The target was a bacterial ferredoxin, and the binder was an antibody Fv with a heavy chain (HC) and a light chain (LC), each numbered sequentially from its own first residue.

Target sequence: MTASKSLSRRTKPVIQALPDPCQSCLQQAEICREQARDAVRLKRFRAAFGLFTTASSLCRHVFSGKEADEPTRLRATECLRQIDIEMATYAELARTLERH

Starting binder: VH: QVQLVESGGGVVQPGRSLRLSCAASGFTFSKHGMHWVRQAPGKGLEWVAVIWYFGDITYYTDSVKGRFTISRDNSKNTLYLQMNTLRAEDTAVYYCARQGPGLVYGYGPGMDVWGKGTTVTVSS VL: DIQMTQSPSSLSASVGDRVTITCRASQSIYNQLNWYQQKPGKAPKLLIYAADNLQSGVPSRFSGSGSGTDFTLTISSLQPEDFATYYCQQMLMLPYTFGGGTKVEIK

Backbone model:
């Protein structure tokens, strides 16, 4: 998909649909991660955990599927690594707040 | 080698409590998410709860939320399920299960190791 | 919650038969579906993860297919040790719901 020119002519942001199902799936994973971070900011740790695990599952879909090219699989792998780090940080924050 | 062993099941009256334990051996327990799954007599599998490998992040099926508490002690390689306010519909074989290895931590695909189960019977 | 519907609930088959079991999700779960085998009095055993990935140590007569909402477990040539109940499970989002099971019996 070649959508770069159309974006430069608009006054409002446009949510761009990705033509590649794997890229679209990774975009959904990023949306879930941002929603999880919002939940963490509101101390809604159960909701955040659910959203991070959904994001991980979306990345695993790309990683374990047979249609993604190598750069896309590497992006999915990095996404999985980042989510694991974020969940570890979230667990420490939740533990600290529970002690108070 | 890799093994999960549940204990703590028994026969109790409605409204009472039980604490289940799941002893893990043969793998690095602290790197894996852990689950409880139950099966009522003659029925299918029902997912109950998960605890993340740090022991502070949990999630429960709606029918047990507020009554059951999943916990873990990584220094003892043990998973727990505290079951309070037991009801007849909680009667089941309870299995603990390990979530398979992931890329960095133990949040991988599938539940790849299961215990043999422990039976909880809630009846008058 | 994502509902998982298995069919059939039971089937009778002979050794050597090709057996097909289906699982349908109430919404897309991508490829995040697992299959388990359970024999009476025993714990479930993971057969297939992420729709079509065979777990280590599982015989190659087992295979999985599907993506989105419709999934299939196939046993290409049924063996005596395959008479069991089979469960699908989605692991896209919590709670990780199971299907109702398919009992495979001796004809």
């Amino acid at each position: 998909m070649t959508a770069s020119k159309s974006l430069s002519r608009r006054t409002k942001p446009v949510i761009q649909a990705l033509p590649d199902p794997c890229q679209s799936c990774l975009q959904q994973a990023e949306i879930c991660r941002e929603q999880a971070r919002d939940a963490v900011r509101l101390k809604r740790f159960r909701a955040a955990f659910g959203l991070f695990t959904t994001a991980s599952s979306l990345c695993r879909h790309v990683f374990s599927g047979k249609e993604a090219d190598e750069p896309t699989r590497l992006r999915a792998t990095e996404c999985l690594r980042q989510i694991d780090i974020e969940m570890a940080t979230y667990a420490e924050l939740a533990r600290t707040l529970e002690r108070h | 080698q890799v093994q999960l062993v549940e204990s703590g099941g028994g026969v109790v009256q409605p409204g009472r409590s039980l604490r289940l334990s799941c002893a893990a051996s043969g793998f690095t327990f602290s790197k894996h998410g852990m689950h409880w799954v139950r099966q009522a007599p003659g029925k299918g599998l029902e997912w109950v709860a998960v605890i993340w490998y740090f022991g502070d992040i949990t999630y429960y099926t709606d029918s047990v939320k507020g009554r059951f508490t999943i916990s873990r002690d990584n220094s003892k390689n043990t998973l727990y399920l505290q079951m309070n306010t037991l009801r007849a519909e909680d009667t089941a074989v309870y299995y603990c299960a390990r979530q398979g290895p992931g890329l960095v931590y133990g949040y991988g695909p599938g539940m790849d190791v299961w215990g043999k189960g422990t039976t909880v019977t809630v009846s008058s | 919650d994502i509902q998982m519907t298995q069919s059939p609930s039971s089937l009778s088959a002979s050794v050597g038969d090709r057996v097909t079991i289906t699982c349908r999700a109430s919404q897309s779960i991508y490829n995040q579906l697992n299959w388990y085998q359970q024999k009476p009095g025993k714990a479930p055993k993971l057969l297939i993860y992420a729709a079509d990935n065979l777990q280590s140590g599982v015989p190659s007569r087992f295979s999985g297919s599907g993506s989105g909402t419709d999934f299939t477990l196939t046993i290409s040539s049924l063996q005596p040790e395959d008479f069991a109940t089979y469960y699908c499970q989605q692991m896209l989002m919590l709670p990780y719901t199971f299907g109702g099971g398919t009992k495979v019996e001796i004809k």

Nothing here was measured at the bench: the structures were modelled, and every effect was judged by how favorably a structure prediction model rated the interface.

The first round combined two substitutions in CDR-L1, LC Y30F and LC Q32G. LC Tyr30 lay against target Cys25, Leu58 and His61. LC Gln32 rested on target Ser57 and Arg60 and hydrogen-bonded to Arg60. What the pair did to predicted binding was weaken it, by a wide margin, and the starting design remained the incumbent. The model could no longer place the complex with confidence, so no new contacts could be read. Y30F removed only a hydroxyl, whereas Q32G removed a whole polar side chain beside Arg60; that loss may have mattered more, but the round could not separate them.

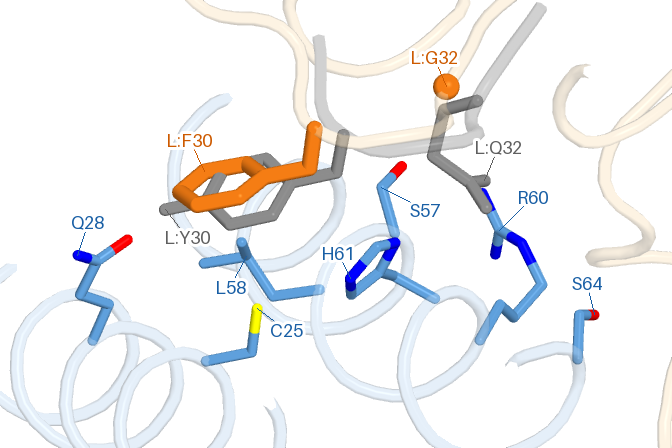
Close-up of LC Y30F and Q32G, with the old side chains gray, the new ones orange, and target residues including Cys25, Leu58, Arg60 and His61 blue. Here and below, any dashes link polar atoms that lie close in one sampled model; the text counts only contacts that most of the models share.

The second round moved to CDR-L3 with LC M91N and LC L94Y. The backbone of LC Met91 hydrogen-bonded to target Ser57, and the LC Leu94 side chain sat against target Thr53. Upon these substitutions, the complex was predicted to form far less readily, and the incumbent stayed. Again the binder had no reliable placement, so the new contacts were unknown. One plausible reason was that tyrosine was too bulky for the space leucine had filled beside Thr53, though M91N could equally have contributed.

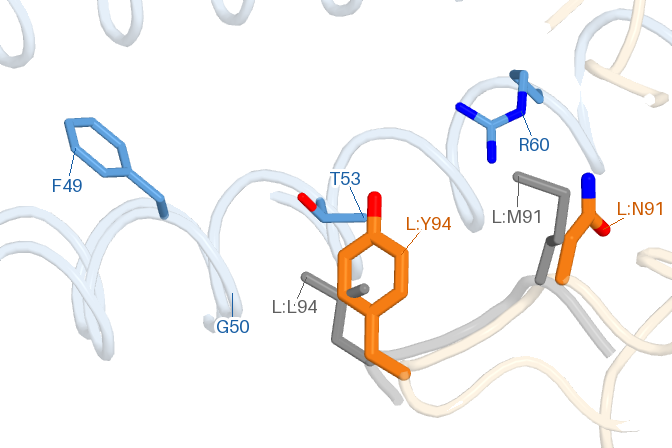
Close-up of LC M91N and L94Y, with target Phe49, Gly50, Thr53 and Arg60.

The third round paired LC Q32P with LC L92F. LC Gln32 still had its contacts with target Ser57 and Arg60, including the hydrogen bond to Arg60. LC Leu92, in CDR-L3, made a backbone hydrogen bond to target Ser57 and rested on Leu58. The predicted effect on binding was strongly negative, and the incumbent was kept. No trustworthy arrangement emerged to show what Pro32 or Phe92 touched. Proline cannot offer the side-chain hydrogen bond that glutamine gave Arg60, which may account for part of the loss.

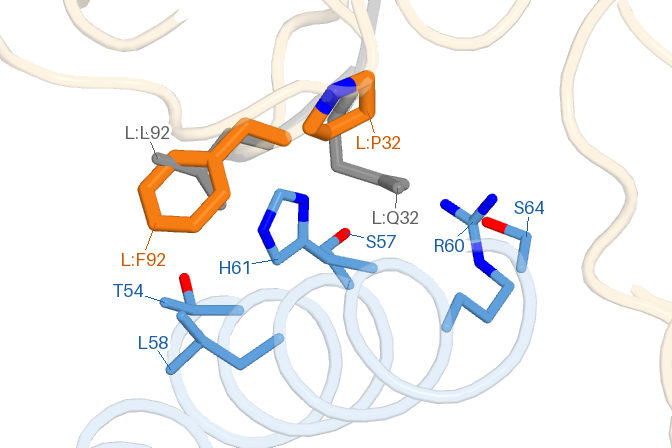
Close-up of LC L92F and Q32P, with target Thr54, Ser57, Leu58, Arg60, His61 and Ser64.

In the fourth round, LC L92F appeared again, this time with HC G106L in CDR-H3. HC Gly106 had no lasting contact with the target, while LC Leu92 had the Ser57 and Leu58 contacts just described. Introduce the two together, and what you got was a predicted improvement in binding; the double variant became the incumbent. LC Phe92 kept the backbone hydrogen bond to Ser57 and now lay against Thr54, Ser57 and Leu58. HC Leu106 reached target Asp84 and Met87, and HC Tyr53 also came to rest on Asp84. Larger apolar side chains probably covered more of the target surface, although the gain belonged to the pair.

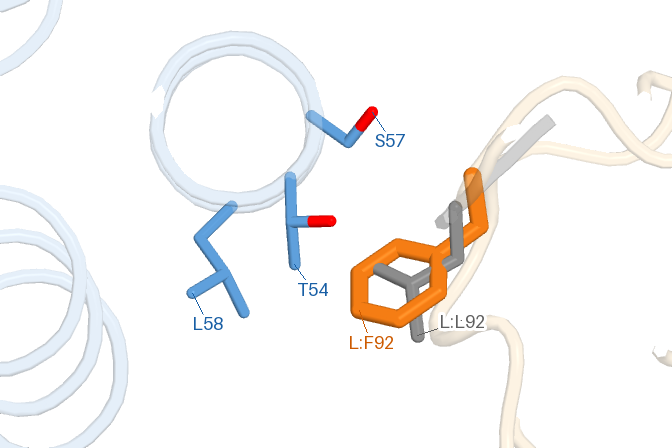
Close-up of LC L92F, with target Thr54, Ser57 and Leu58.

The fifth round tested HC Y59P and LC N31A. HC Tyr59, in CDR-H2, rested on target Arg46. LC Asn31, in CDR-L1, was busier: its backbone hydrogen-bonded to target His61, its side chain hydrogen-bonded to the His61 backbone and to the side chains of His61 and Ser64, and it also lay against His61. With both substitutions applied, binding was presumably much reduced, and the incumbent held. The model gave no dependable pose. Alanine has no polar side-chain group with which to replace asparagine's hydrogen bonds, a likely cost, but Y59P was changed at the same time.

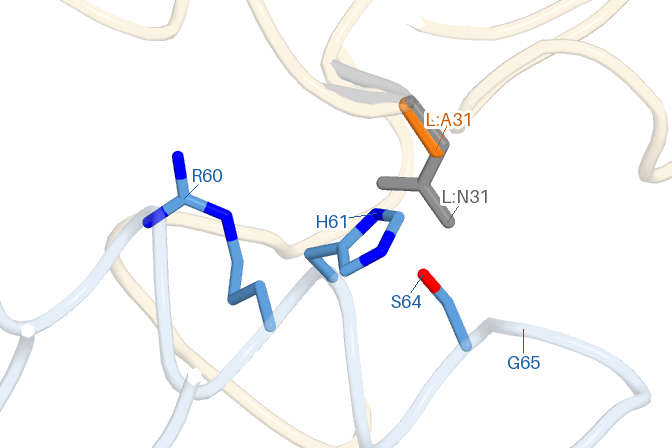
Close-up of LC N31A, the variant laid onto the earlier design's pose, with target Arg60, His61, Ser64 and Gly65.

The sixth round made two light-chain substitutions, N31R and F92K. LC Asn31 had the same hydrogen bonds to target His61 and Ser64, and LC Phe92 covered Thr54, Ser57 and Leu58 while its backbone bonded to Ser57. Predicted consequence of N31R with F92K: strongly weakened binding, with the incumbent unchanged. The placement was too uncertain to reveal any new contacts. Lysine put a charge where an apolar ring had lain against Leu58, which was probably unfavorable; the share owed to N31R was unresolved.

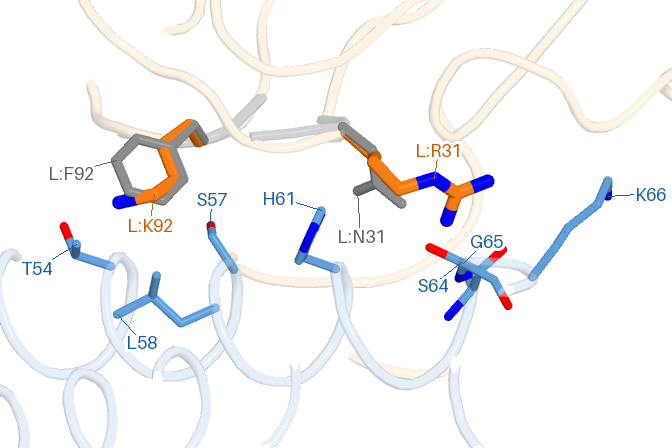
Close-up of LC F92K and N31R, the variant laid onto the earlier design's pose, with target Thr54, Ser57, Leu58, His61, Ser64, Gly65 and Lys66.

The seventh round combined HC I57T with LC F92Y. HC Ile57, in CDR-H2, sat on target Phe49, Met87 and Ala91, an apolar patch. LC Phe92 kept its place over Thr54, Ser57 and Leu58. What this pair did to predicted binding was weaken it greatly, so the incumbent was retained. The complex again lacked a settled pose. The smaller, more polar threonine was probably a poorer match for the apolar patch, but the added hydroxyl of Tyr92 could not be excluded.

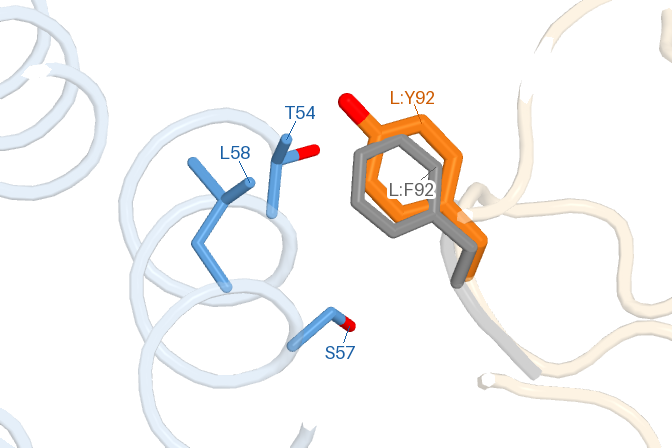
Close-up of LC F92Y, the variant laid onto the earlier design's pose, with target Thr54, Ser57 and Leu58.

The eighth round changed two CDR-H2 residues, HC F54N and HC D56G. HC Phe54 rested on target Met87, Ala88 and Ala91, while HC Asp56 made only faint contact with Ala91 and Arg95. Upon these substitutions, the complex was predicted to form about as readily as before, and the incumbent was not replaced. Asn54 lost its predecessor's contacts, and Gly56 stayed only lightly in touch with Ala91 and Arg95. Elsewhere, the HC Tyr60 backbone hydrogen-bonded to target Arg46, HC Asp62 formed a salt bridge with Arg46, and HC Tyr107 met Asp84. These polar gains may have offset the lost apolar contact.

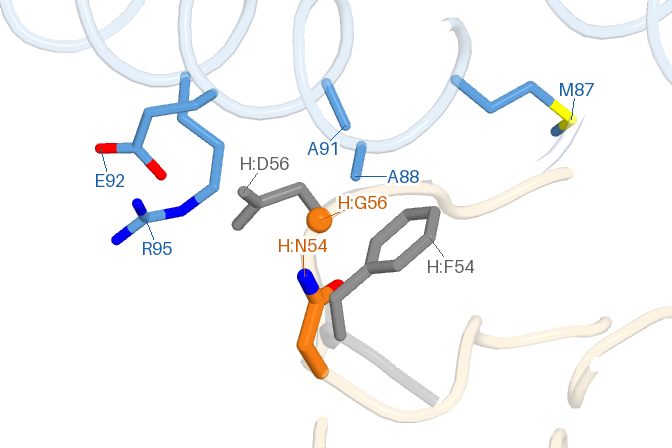
Close-up of HC F54N and D56G, with target Met87, Ala88, Ala91, Glu92 and Arg95.

The ninth round altered CDR-H3 with HC L103G and HC G110A. In the incumbent, HC Leu103 touched only target Thr77, and HC Gly110 had no lasting target contact. The predicted effect on binding was positive, and this variant became the new incumbent. Neither Gly103 nor Ala110 touched the target. Instead, neighboring HC Val104 moved onto Phe63, and HC Tyr105 onto both Phe63 and Arg60. Removing the bulky leucine may have let the loop resettle, though the round did not isolate it from G110A.

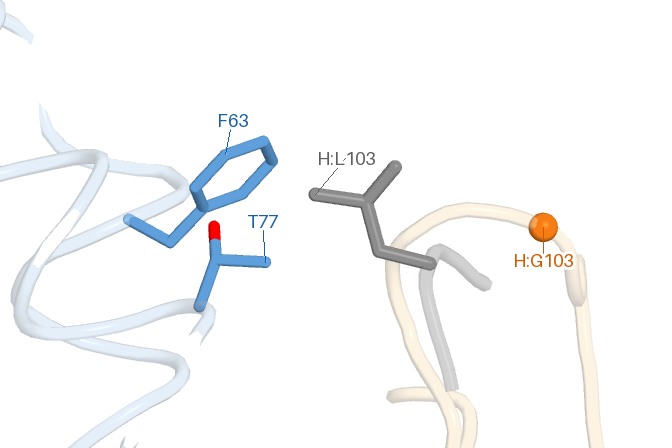
Close-up of HC L103G, with target Phe63 and Thr77.

The tenth round joined HC Y59H to LC F92I. HC Tyr59 still rested on target Arg46, and LC Phe92 on Thr54, Ser57 and Leu58, with its backbone bond to Ser57. Introduce both, and what you got was a large predicted decline in binding; the incumbent stayed. His59 no longer touched Arg46. Ile92 kept the backbone bond and its contacts with Ser57 and Leu58 but lost Thr54, while LC Leu94 and LC Tyr96 both came away from Thr53. The smaller side chains probably covered less of the target at both sites.

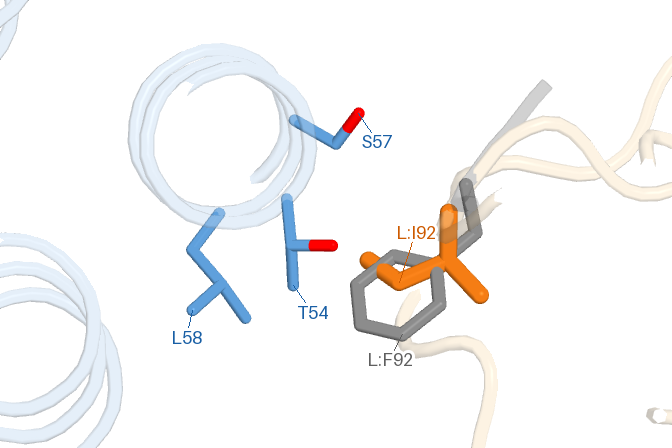
Close-up of LC F92I, with target Thr54, Ser57 and Leu58.

The eleventh round paired HC Y53R with LC F92L. HC Tyr53, in CDR-H2, both touched and hydrogen-bonded to target Asp84; LC Phe92 had its usual contacts. With the two applied, binding was presumably reduced, though not as drastically as in the preceding round, and the incumbent held. Arg53 formed a salt bridge with Asp84, and LC Asn53 gained a hydrogen bond to target Lys66. Leu92 kept its backbone bond to Ser57 but touched only Leu58, and HC Val104 and HC Tyr105 lost Phe63 and Arg60, respectively. Leucine's smaller surface was a likely part of the cost.

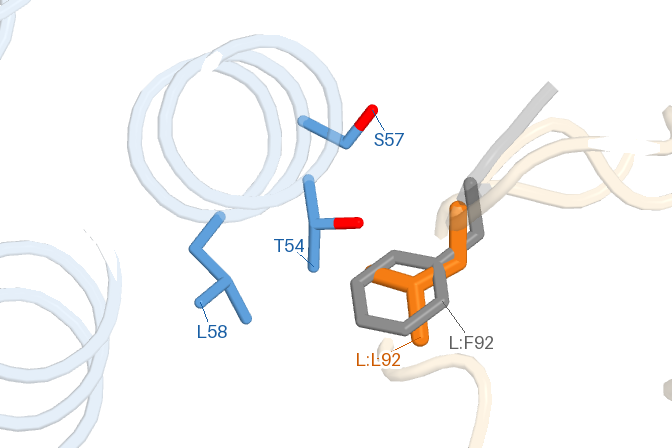
Close-up of LC F92L, with target Thr54, Ser57 and Leu58.

The twelfth round placed two positive charges in the heavy chain, HC Y59R and HC P109K. HC Tyr59 rested on target Arg46, and HC Pro109, in CDR-H3, on target Arg60. Predicted consequence of the pair: severely weakened binding, and no change of incumbent. The binder shifted on the target, neither new side chain kept a lasting contact, and HC Val104 and HC Tyr105 lost their contacts with Phe63 and Arg60. Repulsion between like charges was a plausible cause.

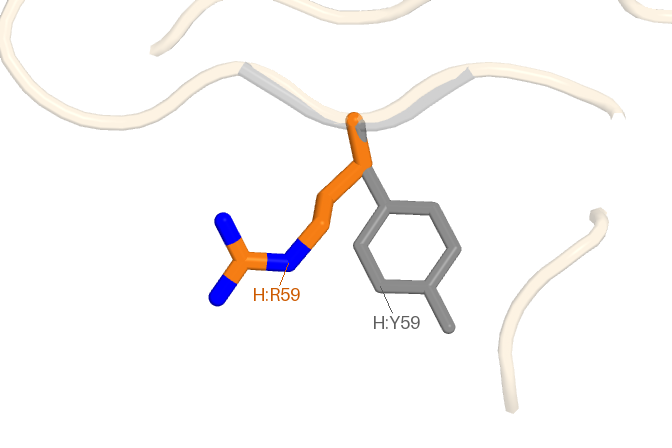
Close-up of HC Y59R, the old binder laid onto the new pose, with no target residue close enough to be drawn.

The thirteenth round returned to CDR-H3 with HC L106Y and HC P109M. HC Leu106 now lay against target Leu80, Arg81 and Asp84, and HC Pro109 against Arg60. What these substitutions did to predicted binding was weaken it severely; the incumbent remained. Tyr106 moved to Phe63, while Met109 still touched Arg60. The HC Asp56 salt bridge with Arg95 disappeared, as did the contacts of HC Val104 with Phe63 and HC Tyr105 with Arg60. The larger, more polar tyrosine may have disturbed the loop, but P109M could have done so too.

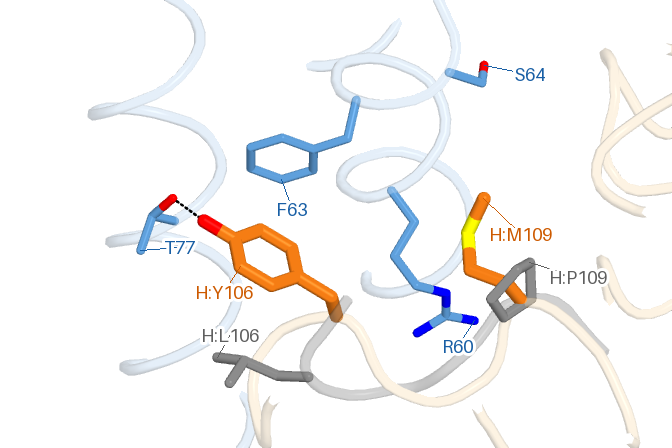
Close-up of HC L106Y and P109M, the old binder laid onto the new pose, with target Arg60, Phe63, Ser64 and Thr77.

The fourteenth round joined HC D56Y to LC A50S. HC Asp56 sat on target Ala91 and Arg95 and formed a salt bridge with Arg95. LC Ala50, in CDR-L2, only grazed Ser64. Upon this pair of substitutions, the complex was predicted to form about as readily, so the incumbent was kept. Tyr56 still covered Ala91 and Arg95, without the salt bridge; Ser50 merely grazed Ser64, and HC Leu106 lost Asp84. The tyrosine's retained surface contact may have compensated for the missing charge pair.

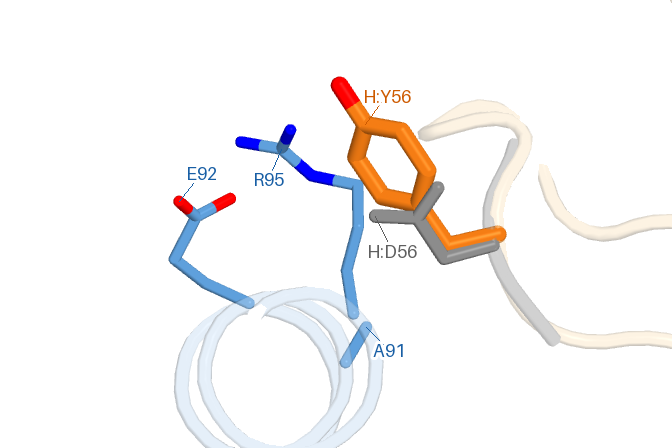
Close-up of HC D56Y, with target Ala91, Glu92 and Arg95.

The fifteenth round tested HC Y107V with LC N31S. HC Tyr107, in CDR-H3, made a backbone hydrogen bond to target Arg60, and LC Asn31 had its full set of bonds to His61 and Ser64. The predicted effect on binding was strongly negative, and the incumbent survived. Val107 preserved the backbone bond, but Ser31 only brushed His61. LC Gln32 and the LC Met91 backbone lost contacts with Arg60, and LC Tyr96 left Thr53. Serine, though polar, was probably too short to replace asparagine here.

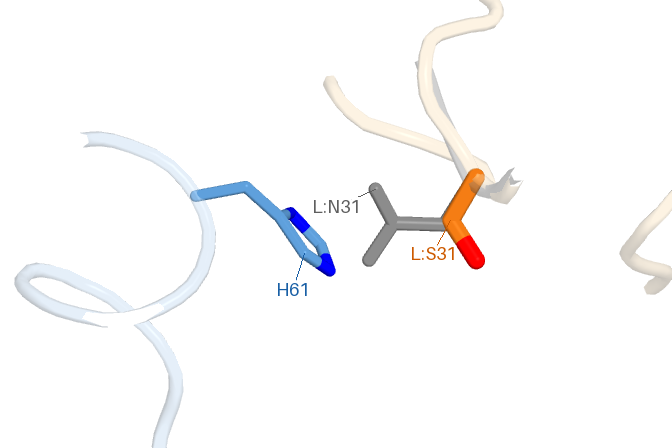
Close-up of LC N31S, the old binder laid onto the new pose, with target His61.

The sixteenth round combined LC D52N, in CDR-L2, with LC L94I, in CDR-L3. LC Asp52 lightly touched target Ser64 and Lys66, and LC Leu94 rested on Thr53. Introduce these, and what you got was a large predicted decline in binding, leaving the incumbent in place. Asn52 grazed only Ser64, and Ile94 only skimmed Thr53. HC Trp52 gained Thr53, but LC Tyr96 lost it, and LC Asn31 lost its backbone bond to His61 and its side-chain bond to the His61 backbone. Isoleucine's different shape may have fitted less well beside Thr53.

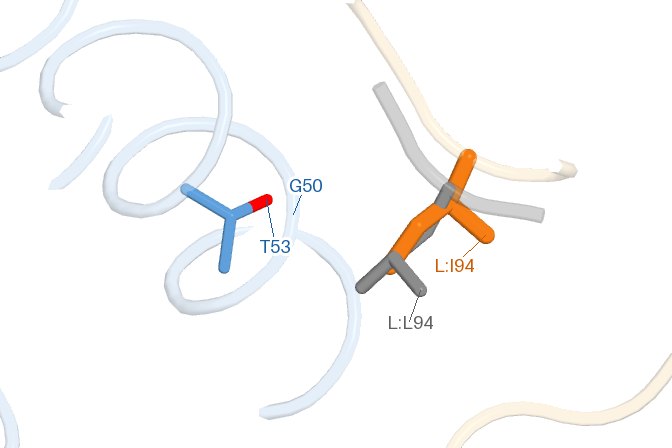
Close-up of LC L94I, with target Gly50 and Thr53.

The seventeenth round introduced HC G33K in CDR-H1 and HC Q99E in CDR-H3. Neither HC Gly33 nor HC Gln99 had a lasting target contact. With both applied, binding was presumably enhanced, and the variant became the incumbent. Lys33 lay near target Arg60, a like charge, while Glu99 touched nothing on the target. The HC Tyr105 backbone gained a hydrogen bond to Arg60 and HC Leu106 gained Phe63, but HC Tyr53 lost its bond to Asp84, HC Asp56 its salt bridge with Arg95, and HC Val104 its contact with Phe63. These mixed changes did not explain the gain.

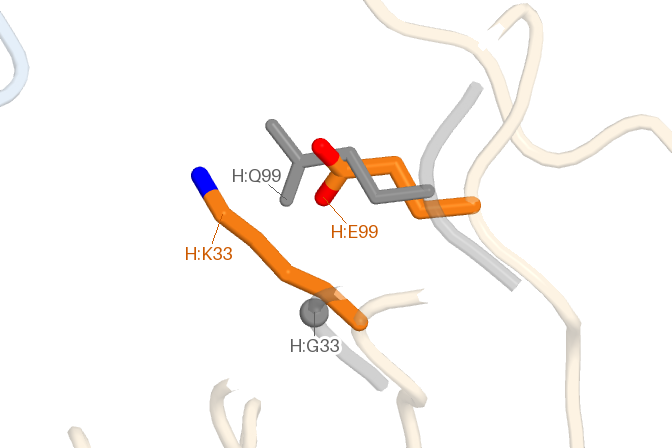
Close-up of HC G33K and Q99E, with no target residue close enough to be drawn.

That last incumbent was the overall best, predicted to bind far better than the starting design. It carried HC G33K, Q99E, L103G, G106L and G110A, together with LC L92F.

Final binder: VH: QVQLVESGGGVVQPGRSLRLSCAASGFTFSKHKMHWVRQAPGKGLEWVAVIWYFGDITYYTDSVKGRFTISRDNSKNTLYLQMNTLRAEDTAVYYCAREGPGGVYLYGPAMDVWGKGTTVTVSS VL: DIQMTQSPSSLSASVGDRVTITCRASQSIYNQLNWYQQKPGKAPKLLIYAADNLQSGVPSRFSGSGSGTDFTLTISSLQPEDFATYYCQQMFMLPYTFGGGTKVEIK

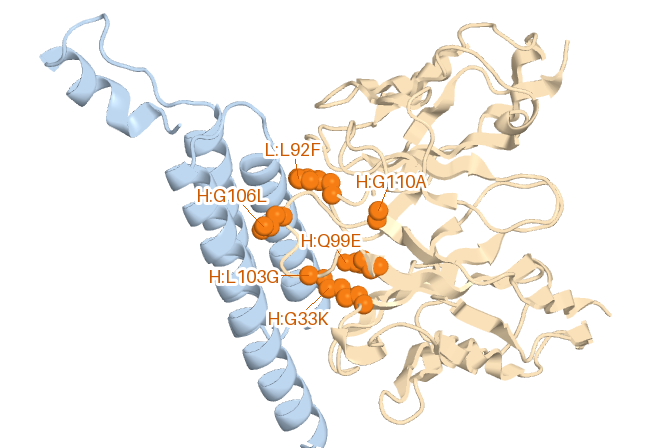
The whole final complex, with the target pale blue, the binder pale orange, and the side chains that differ from the start shown as orange spheres.

Taken together, the predictions favor a binder that covers the target's apolar helical surface while giving its polar edges specific partners. At LC 92, they favor phenylalanine over Thr54, Ser57 and Leu58: leucine, isoleucine, tyrosine and lysine all appeared in losing pairs against it. At LC 31, asparagine is the safest choice, since its hydrogen bonds to His61 and Ser64 were not replaced by alanine, arginine or serine. LC Tyr30 and Gln32 are also worth keeping, the latter for Arg60, as is LC Leu94 beside Thr53.

On the heavy chain, Tyr59 suits Arg46, and proline, histidine and arginine all fared badly there, each with a partner change. Ile57 belongs over Phe49, Met87 and Ala91, where an apolar side chain fits. Leucine at HC 106 is favored for its apolar reach toward Phe63 and Thr77, and proline at HC 109 is best left against Arg60. HC 54 and 56 seem more forgiving, while glycine at HC 103 was accepted without touching the target.

What to avoid, on these predictions, is adding charge at LC 92, trimming the polar side chain at LC 31, or placing positive charge at HC 59 and 109 near the target's arginines. HC Lys33 shows that the last caution is not universal. Because every round changed two residues, these remain leads for single-substitution tests, not settled rules.